Biochemist: The target is a DUF4251 domain-containing protein from Bacteroidota: MKNILKYLLTGLLLLAIQVNTEAQSSKEAKKAKEVEVIQNAIDGKNYTFRAQSMVPMTGITRQLNGVYDLTISDNEITSFLPYMGRIYMPLLDPMEGPLRFTSKDFTYSASEDRKKGWTISIKPKDVRSVREFTLNVQDNGNATLQVTGNDRQPVTFYGYIETA

The starting minibinder is: MDFEELLKKLMKENGADYLQVFIEPVSKADDDDPDGVIEYNEYIVDKKGNETVVRVRYDKKTGKTEARILNQ

Folding the sequences together gives this model.
């Protein structure tokens, strides 16, 4: 009786070790696949940044309750984002009020960060309201977007990217 | 009131070189539509903390901009 119990307990322990090892390997494979999806989306220019909050240069974080995004594709970038900050001259062009436009002429560069992420620089050439988008993407899809304009303070958005 | 005149008035009454704003788009319009309407809300705060809320409407077909104060 005691010898049978020892073998049963040993067998249960070995089985538990095997199950834990397989779960960890599956988790690592899932993570690597998720990173590959993000890499392919960035390289292929096929993703959307979803804004959840924004921080002005001199302000308190504001939670965003609407659907605000920046969509990146090969031939165009569509921005539907609010603005918050200080203005030093009246913004008289209604196309320059919110960060709302479609750009069909822009530069795009992406580089991998050493700490498991990407930095993407996008410079629209056909809009006045934005000089540069700087997008930092983590390997879990969380992202920050800094927007630098010409005539107003920069603003930062926190959110995530979605892939097609 | 004309939108430029409203903004100039608010800056003068503020006594400062800037206004604090929050500007939100109202809807996703087709920006490629030459007959589209651009609408947004502008929340303007002076240094005393007074808030003016303005609805701006730009009709691309006519080139007219309209501004309406919402919080009087």
């Amino acid at each position: 009786m005691k010898n049978i119990l020892k073998y049963l307990l040993t067998g249960l322990l070995l089985l538990a070790i095997q199950v834990n090892t397989e779960a960890q390997s599956s988790k690592e494979a899932k993570k690597a696949k998720e990173v590959e999806v993000i890499q392919n989306a960035i390289d292929g220019k096929n993703y959307t940044f979803r804004a959840q909050s924004m921080v002005p240069m001199t302000g308190i974080t504001r939670q965003l309750n609407g659907v605000y995004d920046l969509t990146i594709s090969d031939n165009e970038i569509t921005s539907f984002l609010p603005y918050m900050g200080r203005i030093y001259m009246p913004l008289l062009d209604p196309m320059e009020g919110p960060l709302r436009f479609t750009s069909k002429d822009f530069t795009y560069s992406a580089s991998e960060d050493r700490k498991k992420g990407w930095t993407i620089s996008i410079k629209p050439k056909d809009v006045r309201s934005v000089r540069e988008f700087t997008l930092n993407v983590q390997d879990n899809g969380n992202a920050t977007l800094q927007v630098t304009g010409n005539d107003r303070q920069p603003v930062t958005f926190y959110g995530y990217i979605e892939t097609a | 009131m004309d939108f430029e005149e409203l903004l100039k008035k608010l800056m003068k009454e503020n006594g400062a070189d800037y206004l604090q704003v929050f500007i939100e788009p109202v809807s996703k319009a087709d920006d490629d539509d030459p007959d589209g309407v651009i609408e947004y809300n502008e929340y303007i705060v002076d240094k005393k903390g007074n808030e003016t809320v303005v609805r701006v409407r730009y009709d691309k077909k006519t080139g007219k901009t309209e501004a309406r104060i919402l919080n009087q």

Where do they meet?

Structural biologist: The binder's first strand pairs with the target's strand at Y83, G85 and I87. The binder's first helix lies against target P90 and L92, while the loop after that first strand reaches target D69, F80 and R100. All structures and changes in binding here are computational predictions, unconfirmed by measurement.

Biochemist: The first design is D31P. In that binder loop, D31 forms a salt bridge with target R100 and touches F101. What does proline do?

Structural biologist: Predicted binding is essentially unchanged, so the starting design remains the template, the one new mutations are made on. Proline rests against target T102 instead, suggesting that the salt bridge is dispensable.

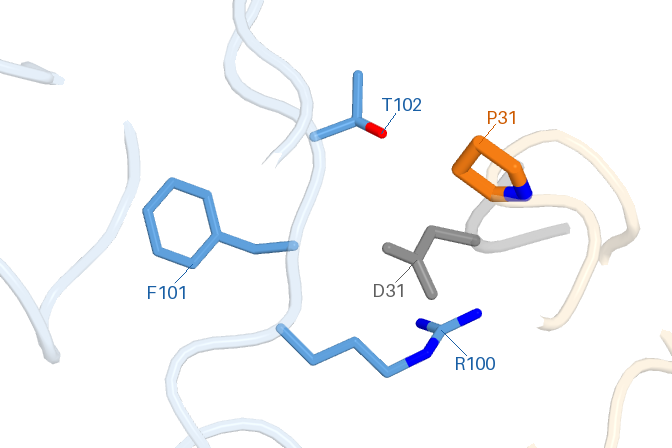
Binder mutation D31P near target R100, F101 and T102, with the old side chain gray, the new one orange and target residues blue. Only one of the repeated predictions is pictured each time, with dashes for its possible hydrogen bonds; only those that persist from model to model count as bonds in the text.

Biochemist: What about E4V+M11I, in the first helix? E4 touches target L92, and M11 touches P90.

Structural biologist: The prediction comes out about level, and the template stays. V4 has no lasting contact, while I11 meets target M89. These helix contacts seem to have some latitude.

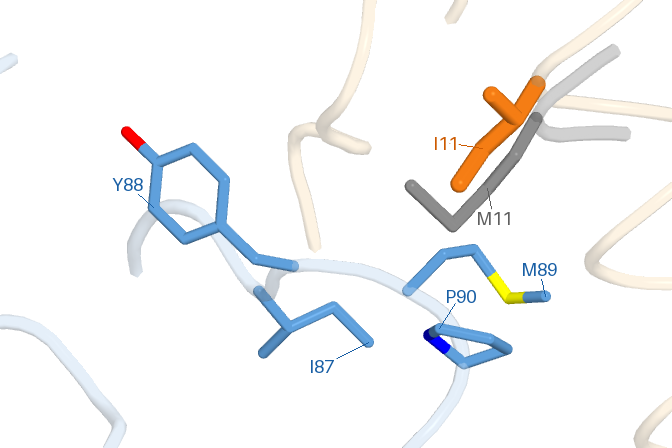
M11I beside target I87, Y88, M89 and P90.

Biochemist: And F22W+I38V? F22 sits against target M54, R62, P82 and M84; I38, in the second strand, against M95 and R100.

Structural biologist: That design is predicted to bind more weakly and is dropped. Tryptophan loses target P82, and valine loses R100. The larger ring may fit less well, or the shorter valine may leave a gap.

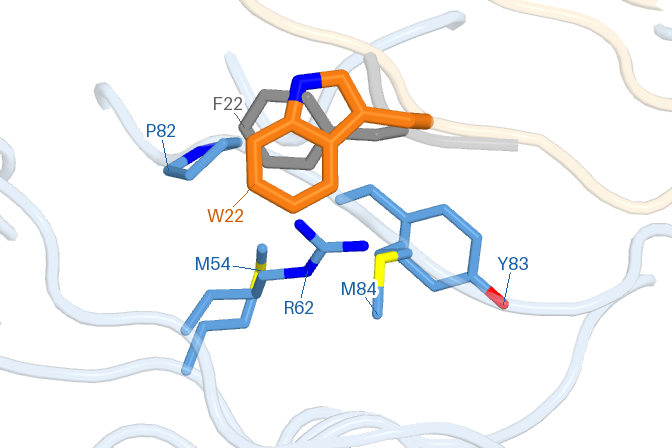
F22W among target M54, R62, P82, Y83 and M84.

Biochemist: K8D+D31I changes the helix lysine lying against target P90, along with the aspartate paired with R100.

Structural biologist: It comes out behind in the prediction, so we keep the template. D8 makes no persistent contact, I31 touches target M95 and R100, and binder Y40 loses target G97. Since proline is tolerated at 31, the lost salt bridge alone is an unlikely explanation. Aspartate, short and poor at forming helices, may be the cost at 8.

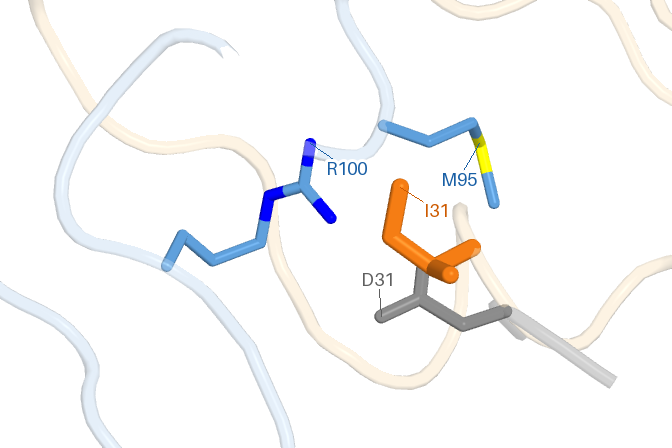
D31I near target M95 and R100, with the old binder laid onto the new pose.

Biochemist: How does I23F+D31Q fare? Besides the same D31, it replaces I23, which pairs backbones with target Y83 and nestles against Y83, G97 and P98.

Structural biologist: It is predicted to diminish binding sharply and is set aside. F23 keeps those contacts and adds target I87 and L91; Q31 touches R100 and hydrogen-bonds to the F101 backbone. The contacts don't explain the loss, though a ring could crowd a space that suits isoleucine.

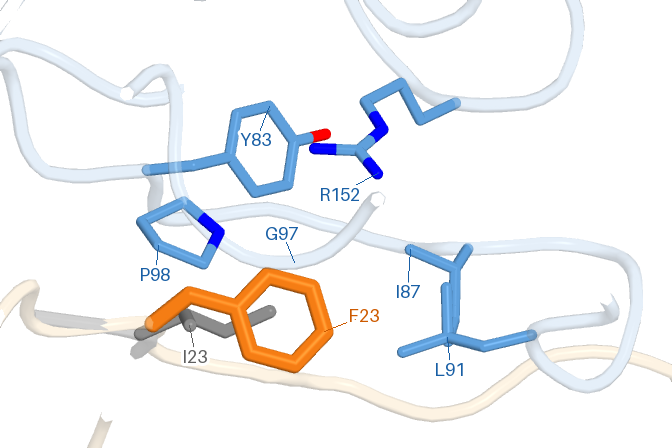
I23F among target Y83, I87, L91, G97, P98 and R152.

Biochemist: Next is A29D+Y40S. A29, in the loop, only grazes target R100. Y40, in the second strand, covers G97 and P98.

Structural biologist: This pair is predicted to bind more tightly and becomes the template. D29 lies against target R100, and S40 hydrogen-bonds to it while still touching P98. Binder E39 gains a backbone hydrogen bond to R100, and binder T65 reaches target P94, although the D31 salt bridge to R100 and the side-chain contact of I23 with Y83 go. Perhaps the smaller serine and the nearby negative charge let the arginine settle in, but neither mutation can claim the credit alone.

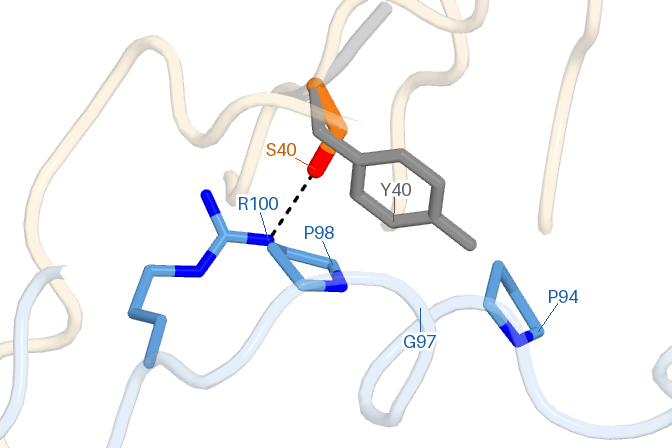
Y40S beside target P94, G97, P98 and R100.

Biochemist: On that template, what about F22M+E24P? F22 now touches target L64 as well as its earlier partners, and E24 hydrogen-bonds to Y68.

Structural biologist: It is computed to be strongly unfavorable and goes no further. M22 merely brushes target Y83 and M84, and P24 has no stable partner. Binder I23 and P25 both lose target P98, despite new contacts from the helix. Methionine lacks the ring's broad face, and proline lacks a backbone NH and suits strands poorly, so either could unsettle this stretch.

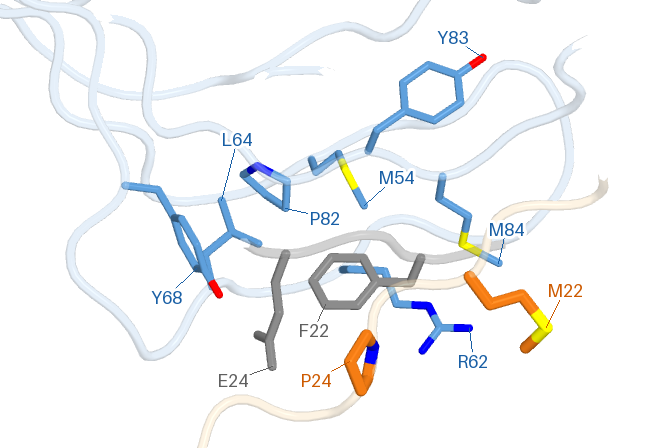
F22M+E24P near target M54, R62, L64, Y68, P82, Y83 and M84.

Biochemist: Then Y18D+K28I. Y18 lies against target R86 and Y88 and hydrogen-bonds to R86, while K28 rests on F80.

Structural biologist: It falls far behind in the prediction, and the template stands. The modelled placement is too uncertain to read contacts from. Losing the ring at one end of the site, the positive charge at the other, or both might be responsible.

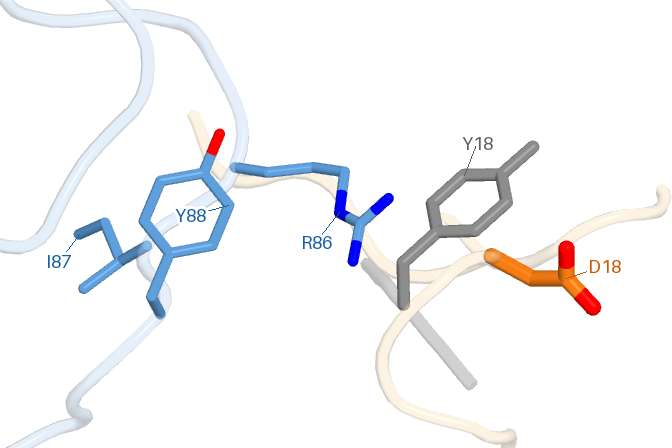
Y18D with target R86, I87 and Y88.

Biochemist: What does K28R do alone, replacing that lysine on target F80?

Structural biologist: It is predicted to boost binding and joins A29D+Y40S in the template. Arginine keeps target F80, forms a salt bridge with D69 and hydrogen-bonds to the V67 backbone. Its broad guanidinium group can probably serve both polar partners at once. Here the gain belongs to a single mutation.

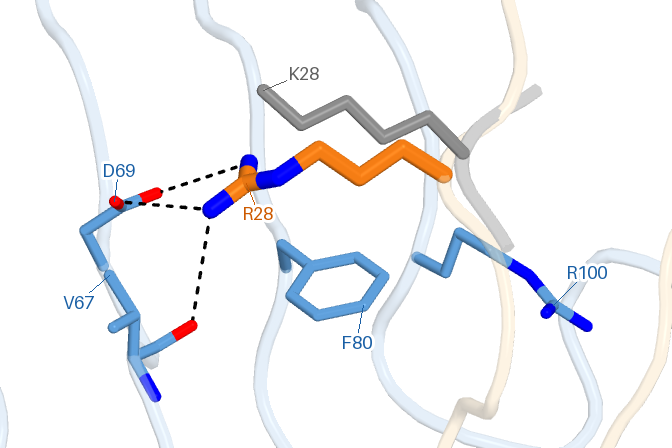
K28R among target V67, D69, F80 and R100.

Biochemist: And L19Y? L19 touches target I87 and pairs with its backbone.

Structural biologist: Much weaker binding is predicted, so leucine stays. Tyrosine keeps both interactions, but elsewhere binder E4 loses target L92, D29 loses M95 and S40 loses its bond to R100, while other contacts appear, such as binder E24 with target Y68. I infer that the bulkier side chain shifts how the binder sits.

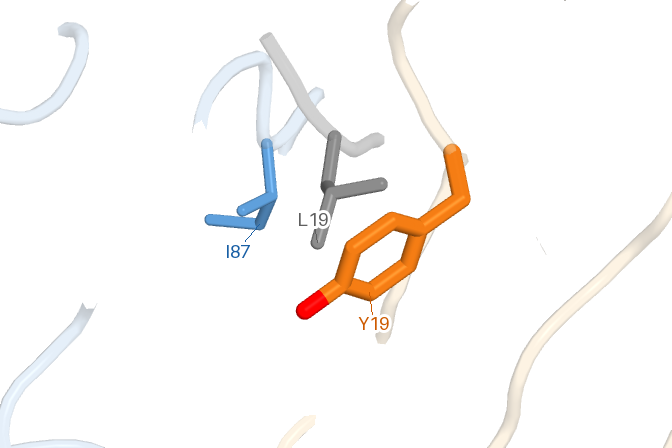
L19Y beside target I87.

Biochemist: Y18E+V21I changes the same strand. Y18 touches target R86 and Y88; V21 touches Y83 and I87 and pairs backbones with G85.

Structural biologist: The computed effect is neutral, leaving the template as it is. E18 keeps both neighbors and forms a salt bridge with target R86. I21 keeps G85 and I87 but loses Y83, and the helix contacts shift toward target M95. So a ring is not essential at 18, at least in this pairing; glutamate's reach and charge may compensate.

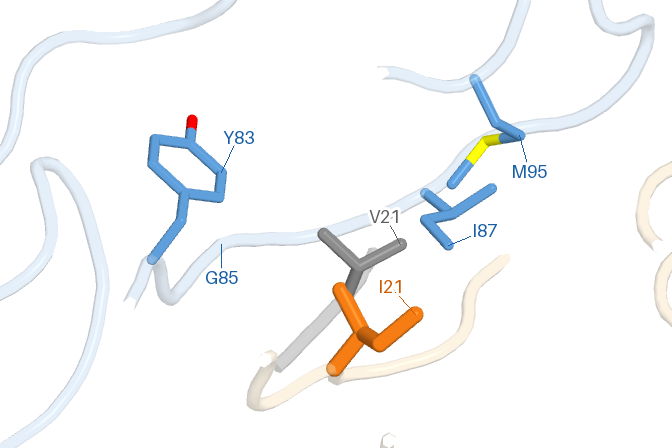
V21I among target Y83, G85, I87 and M95.

Biochemist: What happens with E4W+D17I? E4 touches target L92, and D17, just before the first strand, skims I87 and Y88.

Structural biologist: That design is predicted to bind far more weakly and is discarded. W4 spreads along target P90 through P94 and hydrogen-bonds to the L92 backbone, while I17 just grazes Y88. Meanwhile binder L19, F22 and P25 lose contact with target I87, P82 and P98, respectively. Tryptophan may gain its surface at the strand's expense, or isoleucine may distort the turn.

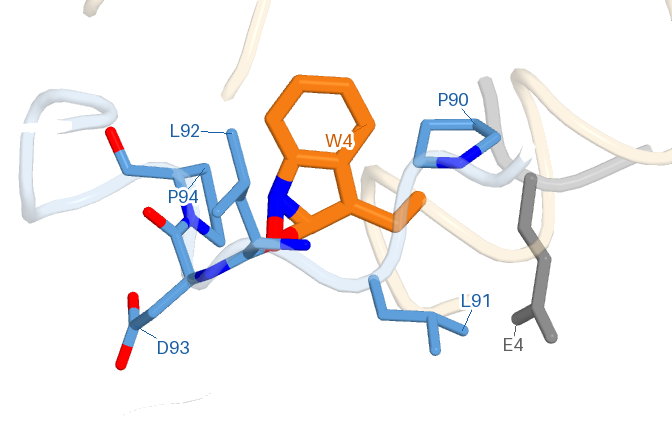
E4W along target P90 through P94, with the old binder laid onto the new pose.

Biochemist: Now S27M+Y58F. S27 makes a backbone hydrogen bond to target R100, and binder Y58, in the third strand, lies against target P94 and M95.

Structural biologist: The prediction puts it a long way behind, so neither is kept. F58 holds the same partners, but M27 loses the R100 bond and only brushes target F80. Binder S40 loses its R100 bond too. I suspect methionine disturbs the loop, though the missing tyrosine hydroxyl could also matter.

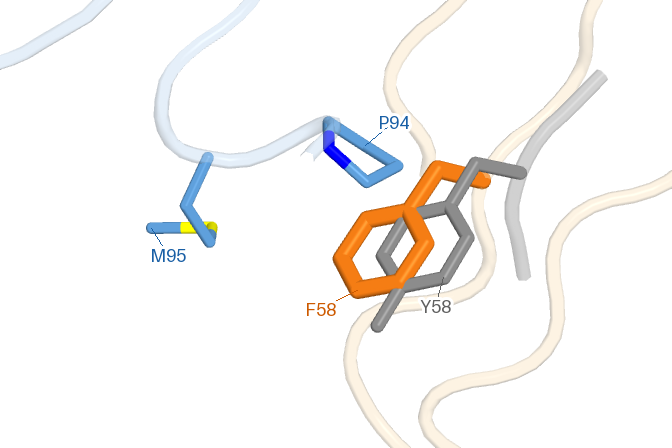
Y58F against target P94 and M95.

Biochemist: And F3G+D29E? F3, in the helix, has no consistent target contact, and D29 now touches target M95.

Structural biologist: It is computed to be unfavorable, and the template holds. G3 is marginally in touch with target L92, and E29 with R100. The contact with M95 goes, as does the bond from binder S40 to R100. Glutamate may be too long for this spot, or glycine may loosen the helix.

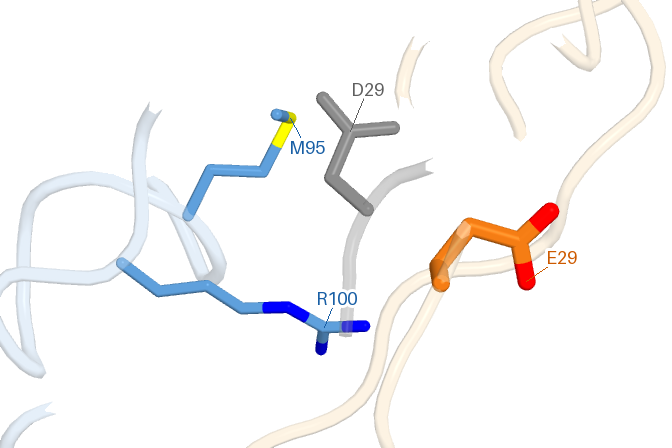
D29E near target M95 and R100.

Biochemist: How about Y18H+R28E? Y18 touches target R86 and Y88, and R28 engages V67, D69 and F80.

Structural biologist: The pair is predicted to diminish binding greatly and isn't carried forward. H18 keeps both neighbors, but E28 retains only target F80. A negative charge near target D69 is the likelier culprit, consistent with the gain from arginine, although histidine may contribute.

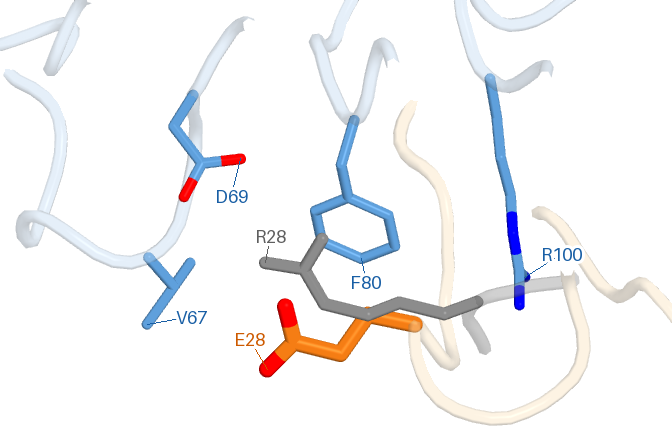
R28E among target V67, D69, F80 and R100.

Biochemist: Then L7K+V26L. L7 leans on target P90, and V26 is only fleetingly near F80 and R100.

Structural biologist: Predicted binding hardly moves, and the template is unchanged. K7 grazes target L91, and L26 is as peripheral as valine. Binder L19, F22 and D29 lose contact with target I87, P82 and M95, respectively, so those losses alone probably can't explain the setbacks in other designs.

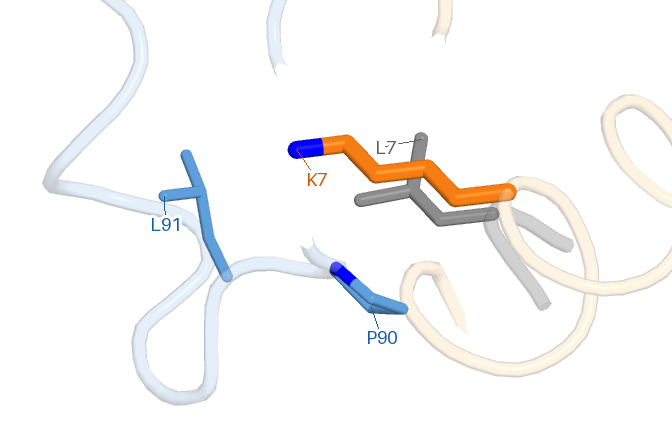
L7K near target P90 and L91.

Biochemist: What of Q20D+D31P? Q20 touches target G85 and hydrogen-bonds to its backbone, while D31 in this template forms a salt bridge with K104.

Structural biologist: It comes out ahead in the prediction and becomes the template. D20 forms a salt bridge with target R86, and P31 has no lasting contact. Binder L19 and F22 again give up their side-chain contacts with target I87 and P82. The new charge pair is the likelier source of the gain, since D31P alone is neutral, but that result comes from a different template.

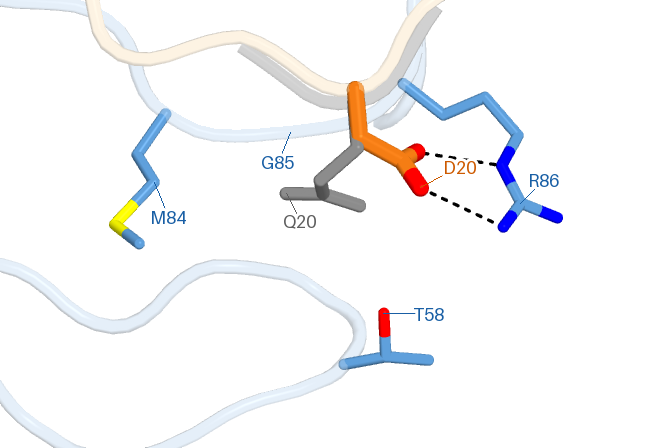
Q20D near target T58, M84, G85 and R86.

Biochemist: Which design is best overall?

Structural biologist: That one, carrying Q20D+K28R+A29D+D31P+Y40S. It is predicted to bind far more tightly than the start, with a confidently modelled interface. Its sequence is: MDFEELLKKLMKENGADYLDVFIEPVSRDDPDDPDGVIESNEYIVDKKGNETVVRVRYDKKTGKTEARILNQ

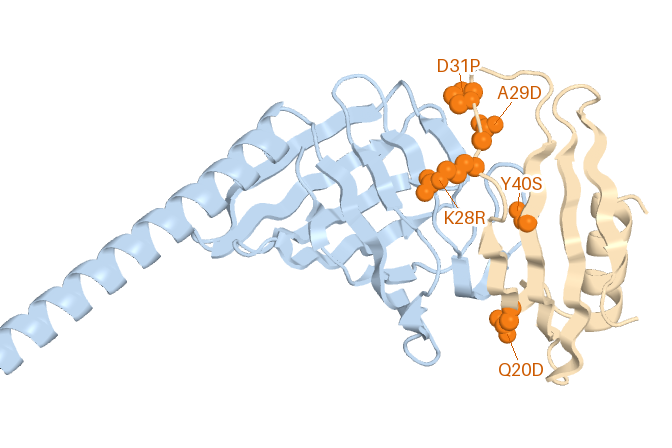
The whole final complex, with the target pale blue, the binder pale orange and side chains that differ from the start as orange spheres.

Biochemist: So what does this target want from a binder?

Structural biologist: The predictions favor a paired strand, with binder L19, V21 and I23 bonded to the backbones of target I87, G85 and Y83. They favor modest aliphatic side chains at those binder positions, phenylalanine at 22 against target M54, R62 and M84, and P25 tucked among target Y68, F80 and P98.

Around that core, they favor matched charges: arginine at binder 28 for target D69 and, probably, aspartate at 20 for target R86. Near target R100, they favor aspartate at 29 together with serine at 40, with binder S27 and E39 supplying backbone hydrogen bonds. Binder I38 and Y58 provide nonpolar cover for target M95, while positions 7, 11 and 31 tolerate some change.

They argue against tyrosine at 19 and, less certainly because these come in pairs, against large rings at 4 or 23, replacing F22, proline at 24, methionine at 27 and removing the positive charge at 28. Extra contact from a bulky side chain does not by itself bring tighter predicted binding.